A tryptophan stood out at this site, set in a loop of an acidic tail, just beyond a short helix rich in phenylalanine. It belonged to our target, the single-stranded DNA-binding protein from Thermotogaceae, and the starting nanobody lay across both that tail and a neighbouring surface of strands. Nothing here was measured: every structure and every effect on binding came from a computer prediction.

The target sequence: MPYFNRVILVGRITRDPETRYTTSGRMVATFNLAVNRPPRPDAEEVTDFIRIVTFGKLAEFAKMYLKKGQLILVEGELRLQRWQARDGTTRTTAEIWARDIRFLERKSVSETVEPEFEEEEETEFAESESQIENSDEDIFDDFWRESENPDEPPF

The starting nanobody: QVKLQESGGGLVQPGGSLRLSCASSVPVSRANHMGWYRQAPGKQRELVAGIIFTGITKYADSVKGRFTISRDDAKNTVFLQMNSLTTEDTAVYYCNANFYEGGGRRDYWGQGTQVTVSS

Computed backbone of the complex, before any changes:
Amino acid sequence: MPYFNRVILVGRITRDPETRYTTSGRMVATFNLAVNRPPRPDAEEVTDFIRIVTFGKLAEFAKMYLKKGQLILVEGELRLQRWQARDGTTRTTAEIWARDIRFLERKSVSETVEPEFEEEEETEFAESESQIENSDEDIFDDFWRESENPDEPPF
Amino acid sequence: QVKLQESGGGLVQPGGSLRLSCASSVPVSRANHMGWYRQAPGKQRELVAGIIFTGITKYADSVKGRFTISRDDAKNTVFLQMNSLTTEDTAVYYCNANFYEGGGRRDYWGQGTQVTVSS
């Protein structure tokens, strides 16, 4: 049976990646990507916030190198989860399970340069992105999901 | 194949306290979130308290200030401290945990423990 599932996104990381592990101990790193829609003359700018999930070696890369405000390209697979909220509405949660991540900006890079890691306050663009914040309640709701069928017995 | 086992339920008088425990066969630090739900006879199951992997908690309005959820990674256990209990707290309490696995996120449930608040 033929199949194909690929999503390609360009956007900025909204927070440093969060790290956890699968039940078997494989590293997982997650972050949200702010993806702008094309500007329209008479409308406010729209930004979509899309959850990116990485596993294994890519998760190690994300933990080590990805930071809030960076502009990246993400290629991955779309994973949809549907669940019913307590009010009876069906909600769909989307995640992009990343396969590849590429930086699209460089401050200054020379492969032979020994970078003294100095926290540059920012690239100009990265500094403006550092003002994206979430409340604790928003963070909780980002990661919390009720059972798919809350009226079903737990077994 | 995660297993969750609740303990600490029982009979208690109004105004009393109980501490529920939920032991996990997989480190609780690996859960995306864990929580306590309750279901009284003839009612829908409801979230009582939740904790996500960062430690942020959320409570149902009916239990705020009386109940406290906590996670002890060393004991591999999640607790629900229940104070100032009333008869409206009578229910079966279920532990829930959500994990990443190879095929996606998965919810796991314990068997439930009865809490009865009566004179």
């Amino acid at each position: 049976m033929p199949y194909f599932n690929r999503v390609i996104l360009v956007g900025r990381i909204t927070r440093d990646p969060e790290t956890r592990y699968t039940t078997s101990g494989r590293m997982v790193a997650t972050f949200n990507l702010a993806v702008n829609r094309p500007p329209r003359p008479d409308a406010e700018e729209v930004t979509d916030f899309i959850r990116i999930v990485t596993f294994g070696k890519l998760a190690e890369f994300a933990k080590m190198y990805l930071k809030k405000g960076q502009l990246i390209l993400v290629e991955g697979e779309l994973r949809l989860q549907r669940w019913q909220a307590r009010d009876g509405t069906t909600r769909t949660t989307a995640e992009i399970w990343a396969r590849d991540i590429r930086f699209l900006e460089r401050k200054s890079v020379s492969e032979t340069v020994e970078p003294e890691f100095e926290e540059e306050e920012e690239t100009e663009f990265a500094e403006s992105e550092s003002q994206i914040e979430n409340s604790d309640e928003d963070i909780f709701d980002d990661f919390w999901r009720e059972s798919e069928n809350p009226d079903e017995p737990p077994f | 194949q995660v297993k969750l086992q609740e303990s600490g339920g029982g009979l208690v008088q109004p105004g009393g306290s109980l501490r529920l425990s939920c032991a996990s066969s997989v480190p609780v630090s690996r859960a995306n979130h864990m929580g306590w739900y309750r279901q009284a006879p003839g009612k829908q199951r409801e979230l009582v308290a939740g904790i996500i992997f960062t430690g942020i908690t959320k409570y149902a309005d009916s239990v705020k200030g009386r109940f406290t959820i906590s996670r002890d990674d060393a004991k591999n256990t999640v607790f629900l401290q229940m104070n100032s209990l009333t008869t409206e707290d009578t229910a079966v309490y279920y532990c829930n945990a959500n994990f990443y696995e190879g095929g996606g996120r998965r919810d796991y449930w314990g068997q439930g423990t009865q809490v009865t608040v009566s004179s």

That tryptophan was Trp144. Numbering ran sequentially along each chain, with no antibody scheme applied.

## Candidate 1: Arg30Tyr and His33Arg

We begin in CDR1, where Arg30 had rested on the target's Tyr21 and hydrogen-bonded to the Thr23 backbone, while His33 had touched Trp144 and the Arg145 backbone. Relative to the start, Arg30Tyr with His33Arg was predicted to benefit binding.

Tyr30 stayed against target Tyr21. Arg33 kept Trp144, reached Ser147 and hydrogen-bonded to the Phe143 backbone. Either aromatic packing or arginine's longer reach may have helped, but their effects could not be separated. Both entered the working design.

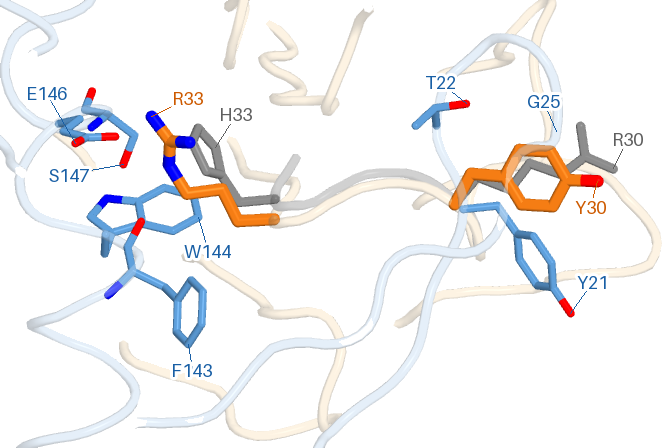
Arg30Tyr and His33Arg, with old side chains in gray, new ones in orange, and target residues including Tyr21, Phe143 and Trp144 in blue. Only one of the repeated predictions is pictured each time, with dashes for its possible hydrogen bonds; the discussion ignores those that don't recur across predictions.

## Candidate 2: Phe53Arg

In CDR2, Phe53 had lain against the target's Glu18, Arg20 and Phe143. The Phe53Arg variant's predicted affinity was far lower than the working design's.

Arginine formed a salt bridge with target Glu18 and a hydrogen bond to the Thr19 backbone, but left Phe143, and the binder's Ile52 and Ile56 lost target Ile139. New polar bonds apparently could not replace a ring joining the strand to the helix.

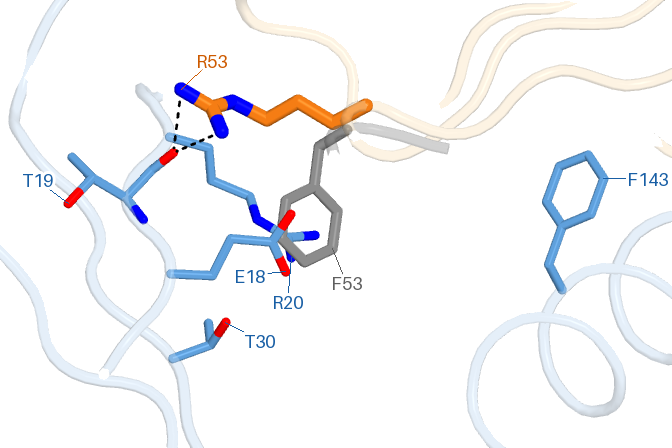
Phe53Arg beside target Glu18, Thr19, Arg20 and Phe143.

## Candidate 3: Arg105Val

Arg105, in CDR3, had formed salt bridges with target Glu95 and Glu146, sat near the positive Arg51, and bonded through its backbone to Gln81. Computationally, the binder carrying Arg105Val bound more favorably than the working design.

Valine kept the backbone bond and settled against target Gln81 and Trp83. The pose shifted, bringing the binder's Arg33 to Trp83 and the Gln84 backbone, and its Tyr37 to the Ala85 backbone. Relief of charge repulsion and new nonpolar packing plausibly outweighed the lost salt bridges. Val105 was carried forward.

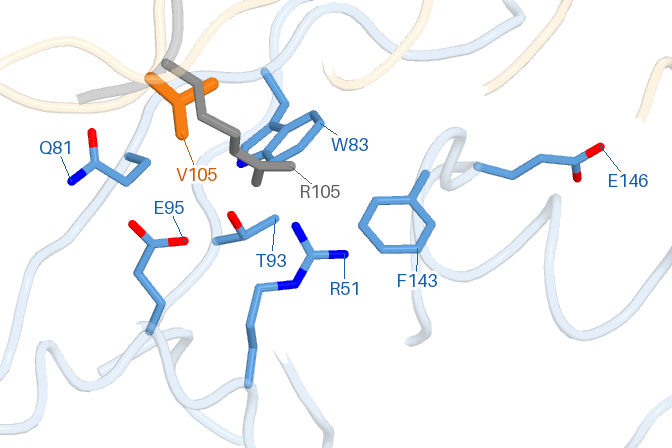
Arg105Val among target Arg51, Gln81, Trp83, Glu95 and Glu146.

## Candidate 4: Asp107Met

Further along CDR3, Asp107 had touched target Gln84 and hydrogen-bonded to its backbone. With Asp107Met, the modelled grip on the target loosened sharply.

Methionine lay against target Pro150 instead, and the binder's Arg33 and Tyr37 lost their new contacts from Trp83 to Ala85. The short, polar aspartate may have helped hold that strand alongside the nanobody. It stayed.

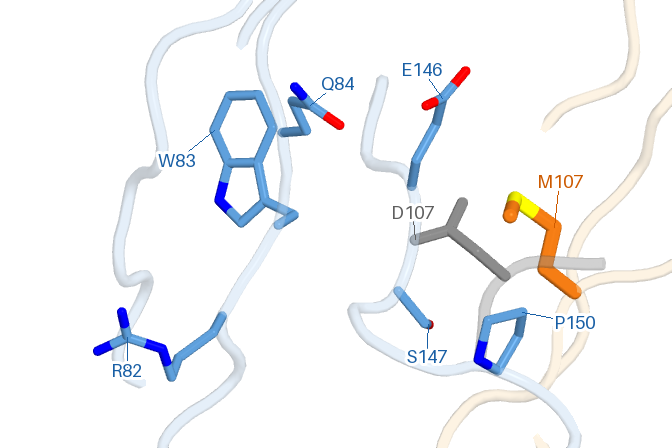
Asp107Met with target Trp83, Gln84 and Pro150.

## Candidate 5: Tyr100Lys

Tyr100 of CDR3 had nestled among the target's Arg20, Val28, Val53, Phe55 and Glu95, hydrogen-bonding to Glu95 and pairing backbones with Thr23. Tyr100Lys was predicted to be highly detrimental to binding, relative to the working design.

The nanobody adopted a different pose, with lysine against target Tyr21. A flexible, charged chain presumably could not fill a largely nonpolar pocket as the ring had.

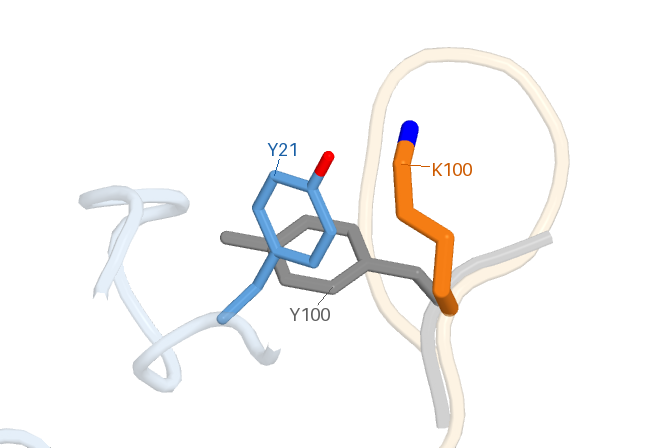
Tyr100Lys near target Tyr21, with the old binder laid onto the new pose.

## Candidate 6: Tyr100Arg and Gly104Glu

Here the same pocket tyrosine changed together with CDR3's Gly104, which had only grazed target Gln81 and Trp97. The computed affinity of the Tyr100Arg and Gly104Glu variant fell far below the working design's.

No reliable pose emerged, so there were no new contacts to read. Losing the ring was a reasonable suspect, though replacing a flexible glycine could also have mattered.

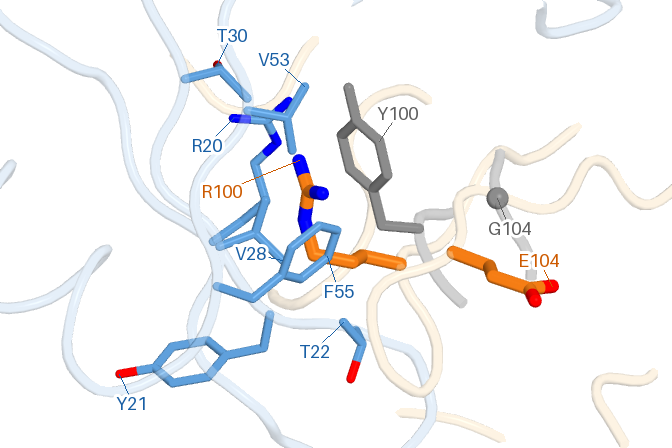
Tyr100Arg and Gly104Glu laid onto the earlier design's pose, with target Arg20, Val28, Val53 and Phe55.

## Candidate 7: Asn32His

Back in CDR1, Asn32 had hydrogen-bonded to target Arg20. In the prediction, the binder carrying Asn32His bound much less favorably than the working design.

Its placement on the target was uncertain. Perhaps the bulkier ring could not reproduce the small amide's bond in the available space.

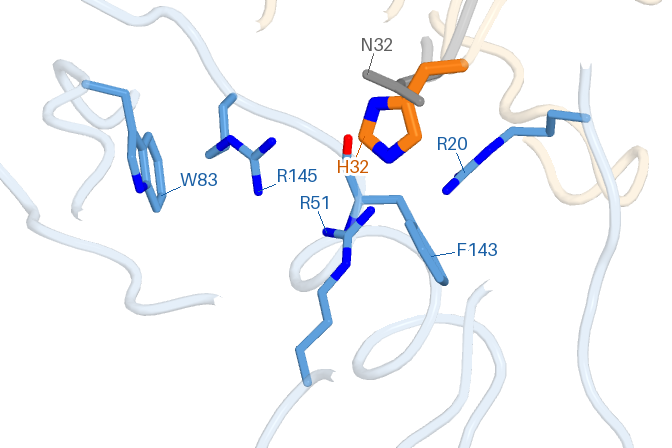
Asn32His with target Arg20, Arg51, Trp83 and Phe143.

## Candidate 8: Val26Thr and Phe53Asn

Val26 of CDR1 had just brushed target Thr23, while Phe53 had spanned Glu18, Arg20 and Phe143. With Val26Thr and Phe53Asn, the predicted grip slackened greatly.

Thr26 remained marginal. Asn53 touched target Arg20 and bonded to the Thr19 backbone, but lost Glu18 and Phe143, and contacts from Trp83 to Ala85 also dropped away. The echo of Phe53Arg pointed toward the missing ring, although neither substitution was tried alone.

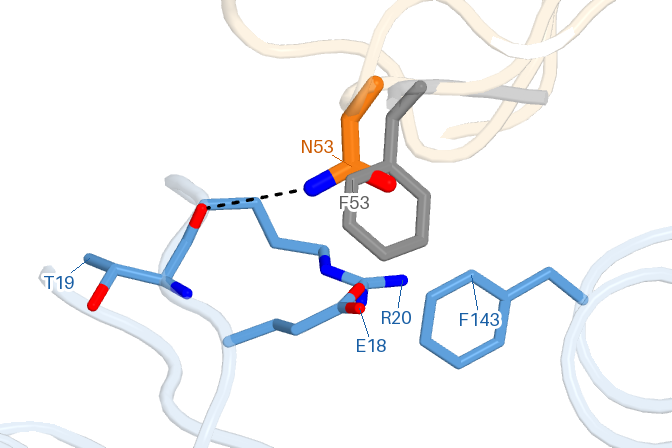
Phe53Asn beside target Glu18, Thr19, Arg20 and Phe143.

## Candidate 9: Phe53Leu and Gly103Pro

Phe53Leu put a nonaromatic hydrophobe between target Arg20 and Phe143, and Gly103Pro altered a CDR3 residue at the fringe of Arg79 and Trp97. Together they were expected to harm binding severely compared with the working design.

The complex could not be modelled with confidence. Leucine lacks a flat face and proline restricts the backbone, so either might have been responsible.

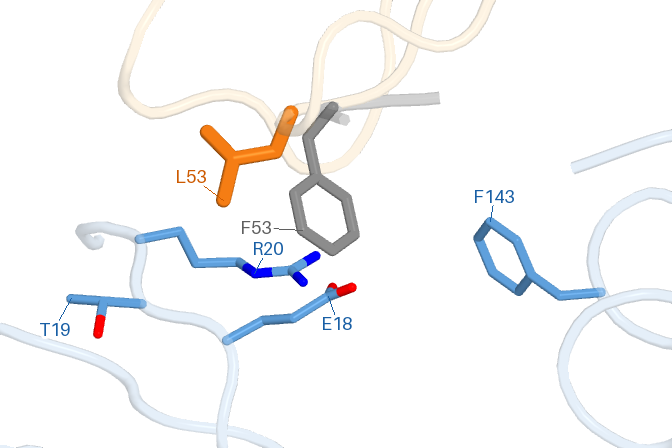
Phe53Leu with target Glu18, Arg20 and Phe143.

## Candidate 10: Tyr100Trp

Tyr100Trp enlarged the ring that had sat on the target's Val28, Val53 and Phe55 and bonded to Glu95. This variant's modelled affinity was much lower than the working design's.

Tryptophan kept those nonpolar neighbours and the Thr23 backbone pairing, and added target Thr22 and Trp97. However, it lost Arg20 and Glu95, and contacts from Trp83 to Ala85 slipped too. Being aromatic was seemingly insufficient: tyrosine's size, its hydroxyl or both appeared to matter.

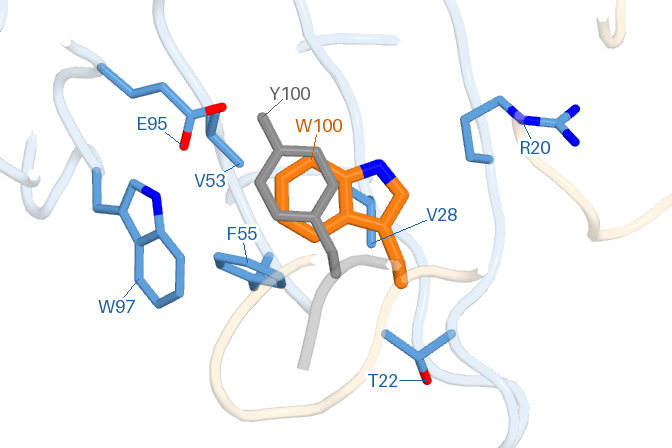
Tyr100Trp among target Val28, Val53, Phe55, Glu95 and Trp97.

## Candidate 11: Gly50Ser and Tyr100Asp

Gly50 in CDR2 had made only glancing contact with target Phe140 and Trp144, while Tyr100 had filled its pocket. Computationally, the binder with Gly50Ser and Tyr100Asp compared very unfavorably with the working design.

There was no trustworthy pose. Aspartate would probably have left the pocket underfilled and put negative charge near target Glu95, but serine's share remained unknown.

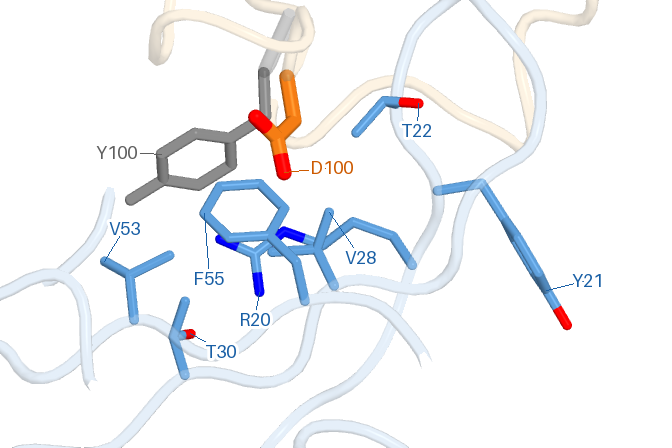
Tyr100Asp laid onto the earlier design's pose, with target Arg20, Val28, Val53 and Phe55.

## Candidate 12: Arg33Tyr and Phe53Arg

The binder's Arg33 had touched target Trp83 and Trp144 and bonded to the Gln84 backbone, while Phe53 had linked Glu18 and Arg20 to Phe143. With Arg33Tyr and Phe53Arg, the computed grip became far looser.

In a shifted pose, Tyr33 met target Trp144 and Pro154, Arg53 sat against the like-charged Arg20, and the binder's Tyr37 lost Trp144. Phe53Arg had already fared badly alone, so this said little about tyrosine at position 33.

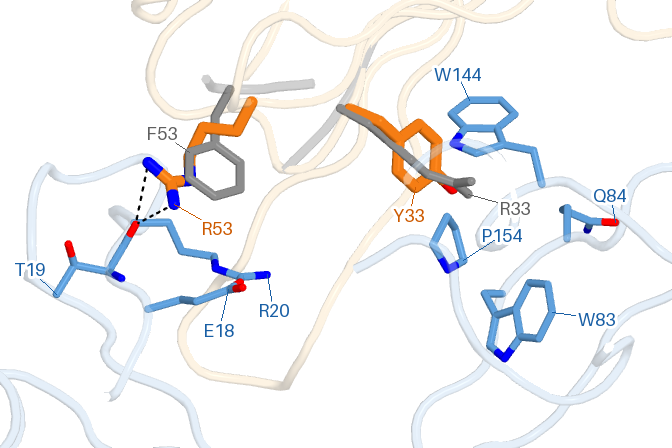
Arg33Tyr and Phe53Arg with target Arg20, Trp83, Trp144 and Pro154.

## Candidate 13: Gly103Asp

Gly103 of CDR3 had scarcely reached target Arg79 and Trp97. Relative to the working design, Gly103Asp was predicted to be beneficial for binding.

Aspartate stayed just as peripheral, so the contacts did not explain the gain. Longer-range attraction to target Arg79 or an effect on loop shape was conceivable. Asp103 joined the working design.

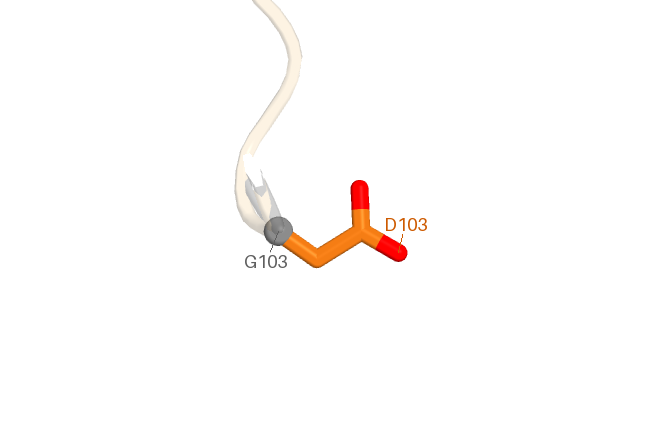
Gly103Asp, with no target residue close enough to be drawn.

## Candidate 14: Arg33Lys

In the updated working design, Arg33 had leaned on target Trp144 and bonded to the backbones of Gln84 and Phe143. The Arg33Lys variant's predicted affinity was lower.

Lysine retained Trp144 and Gln84 and touched Trp83, but gave up the Phe143 bond. With charge unchanged, the likely difference was arginine's branched tip, which can donate hydrogen bonds in several directions.

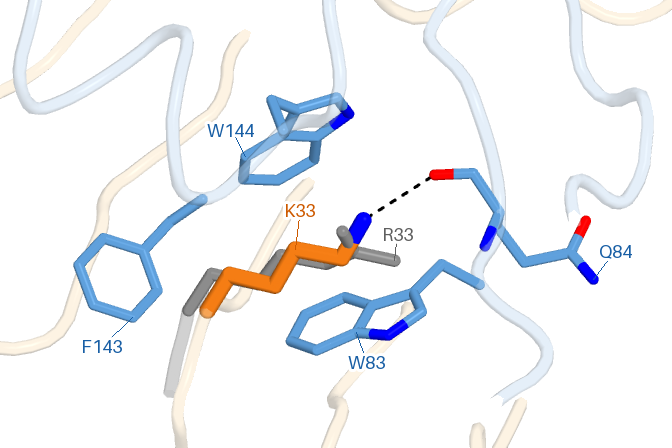
Arg33Lys among target Trp83, Gln84, Phe143 and Trp144.

## Candidate 15: Ile56Phe and Tyr100Asp

Ile56 of CDR2 had rested on Asp136, Ile139 and Phe140 in the target's helix, and Tyr100's pocket by now included target Trp83 and Trp97. As modelled, the binder carrying Ile56Phe and Tyr100Asp bound far less favorably than the working design.

No dependable pose was found. The result matched the other losses of Tyr100 and left Ile56Phe itself unjudged.

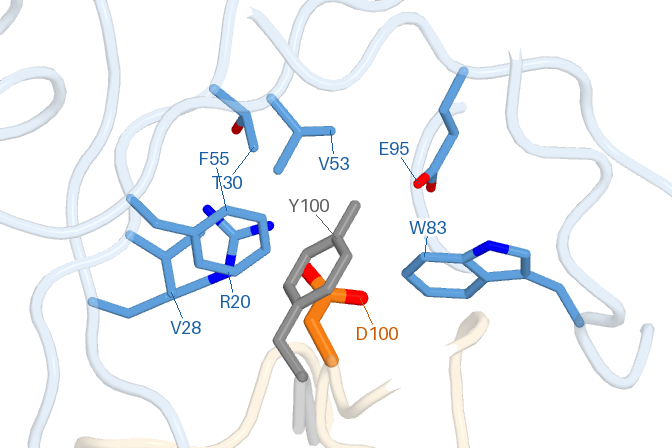
Tyr100Asp laid onto the earlier design's pose, with target Val53, Phe55, Trp83 and Glu95.

## Candidate 16: Ile56Leu

Ile56Leu changed only the branching of the side chain lying on target Asp136, Ile139 and Phe140. The variant's predicted grip loosened.

Leucine held Asp136 and Ile139 but lost Phe140. Isoleucine, branched closer to the backbone, apparently fitted this face of the helix better.

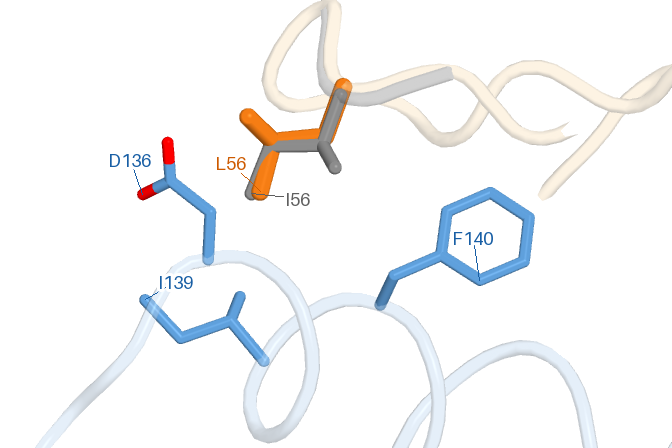
Ile56Leu against target Asp136, Ile139 and Phe140.

## Candidate 17: Asn98Trp

Asn98 in CDR3 had sat against target Trp83. Asn98Trp was computed to be strongly detrimental to binding, relative to the working design.

Tryptophan kept Trp83 and reached target Phe155, but the pose shifted. The binder's Asn32 left Trp83, and its Arg33 lost the bonds to Gln84 and Phe143. The added bulk probably displaced its neighbours.

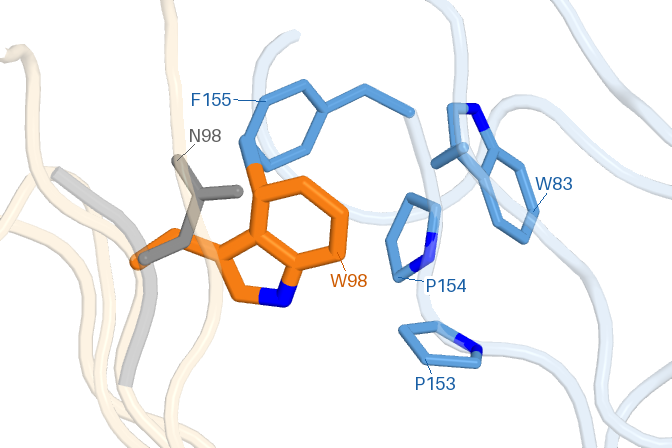
Asn98Trp with target Trp83, Pro154 and Phe155.

## Candidate 18: Gly50Ser and Glu101Arg

Gly50 had skimmed target Phe140 and Trp144, and CDR3's Glu101 had rested on Thr23. With Gly50Ser and Glu101Arg, the expected affinity was lower than the working design's.

Ser50 found no consistent partner, and Arg101 made only faint contacts. As the pose shifted, several binder residues met target Phe155, while Arg33 lost Phe143 and Trp144. Crowding at position 50 or charge reversal at 101 could have been the cause.

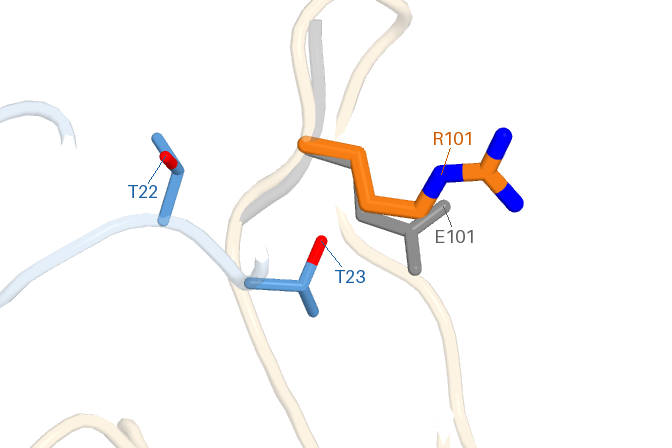
Glu101Arg near target Thr22 and Thr23.

## What this target wanted

The best design was candidate 13, carrying Arg30Tyr, His33Arg, Gly103Asp and Arg105Val. It was predicted to bind far better than the start, with a confidently modelled interface.

Its sequence: QVKLQESGGGLVQPGGSLRLSCASSVPVSYANRMGWYRQAPGKQRELVAGIIFTGITKYADSVKGRFTISRDDAKNTVFLQMNSLTTEDTAVYYCNANFYEGDGVRDYWGQGTQVTVSS

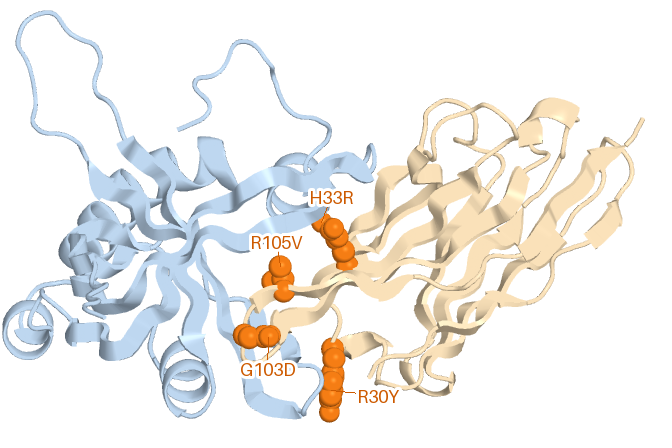
The whole final complex, with the target in pale blue, the binder in pale orange, and side chains that differ from the start as orange spheres.

The predictions favored a binder that held the target's strands and tail together. On the strands, they favored tyrosine at binder position 100, with its ring on Val28, Val53 and Phe55 and a hydrogen bond to Glu95. Toward the helix, they favored phenylalanine at 53, bridging Arg20 and Phe143, and isoleucine at 56, fitting Ile139 and Phe140. Target Trp144 was surrounded by the binder's Tyr37, Leu47 and Arg33, where arginine did better than lysine.

Around those anchors, the predictions favored compact binder side chains: asparagine at 32 and 98, aspartate at 103 and 107, and valine at 105 against target Trp83. Tyrosine at 30 belonged to a favorable pair but was never tested alone.

They argued against added bulk at 32 or 98, arginine at 105 near target Arg51, and trading the rings at 53 and 100 for charged or small polar groups. Even on this highly charged target, the predictions favored well-fitted packing over the salt bridges available at positions 53 and 105.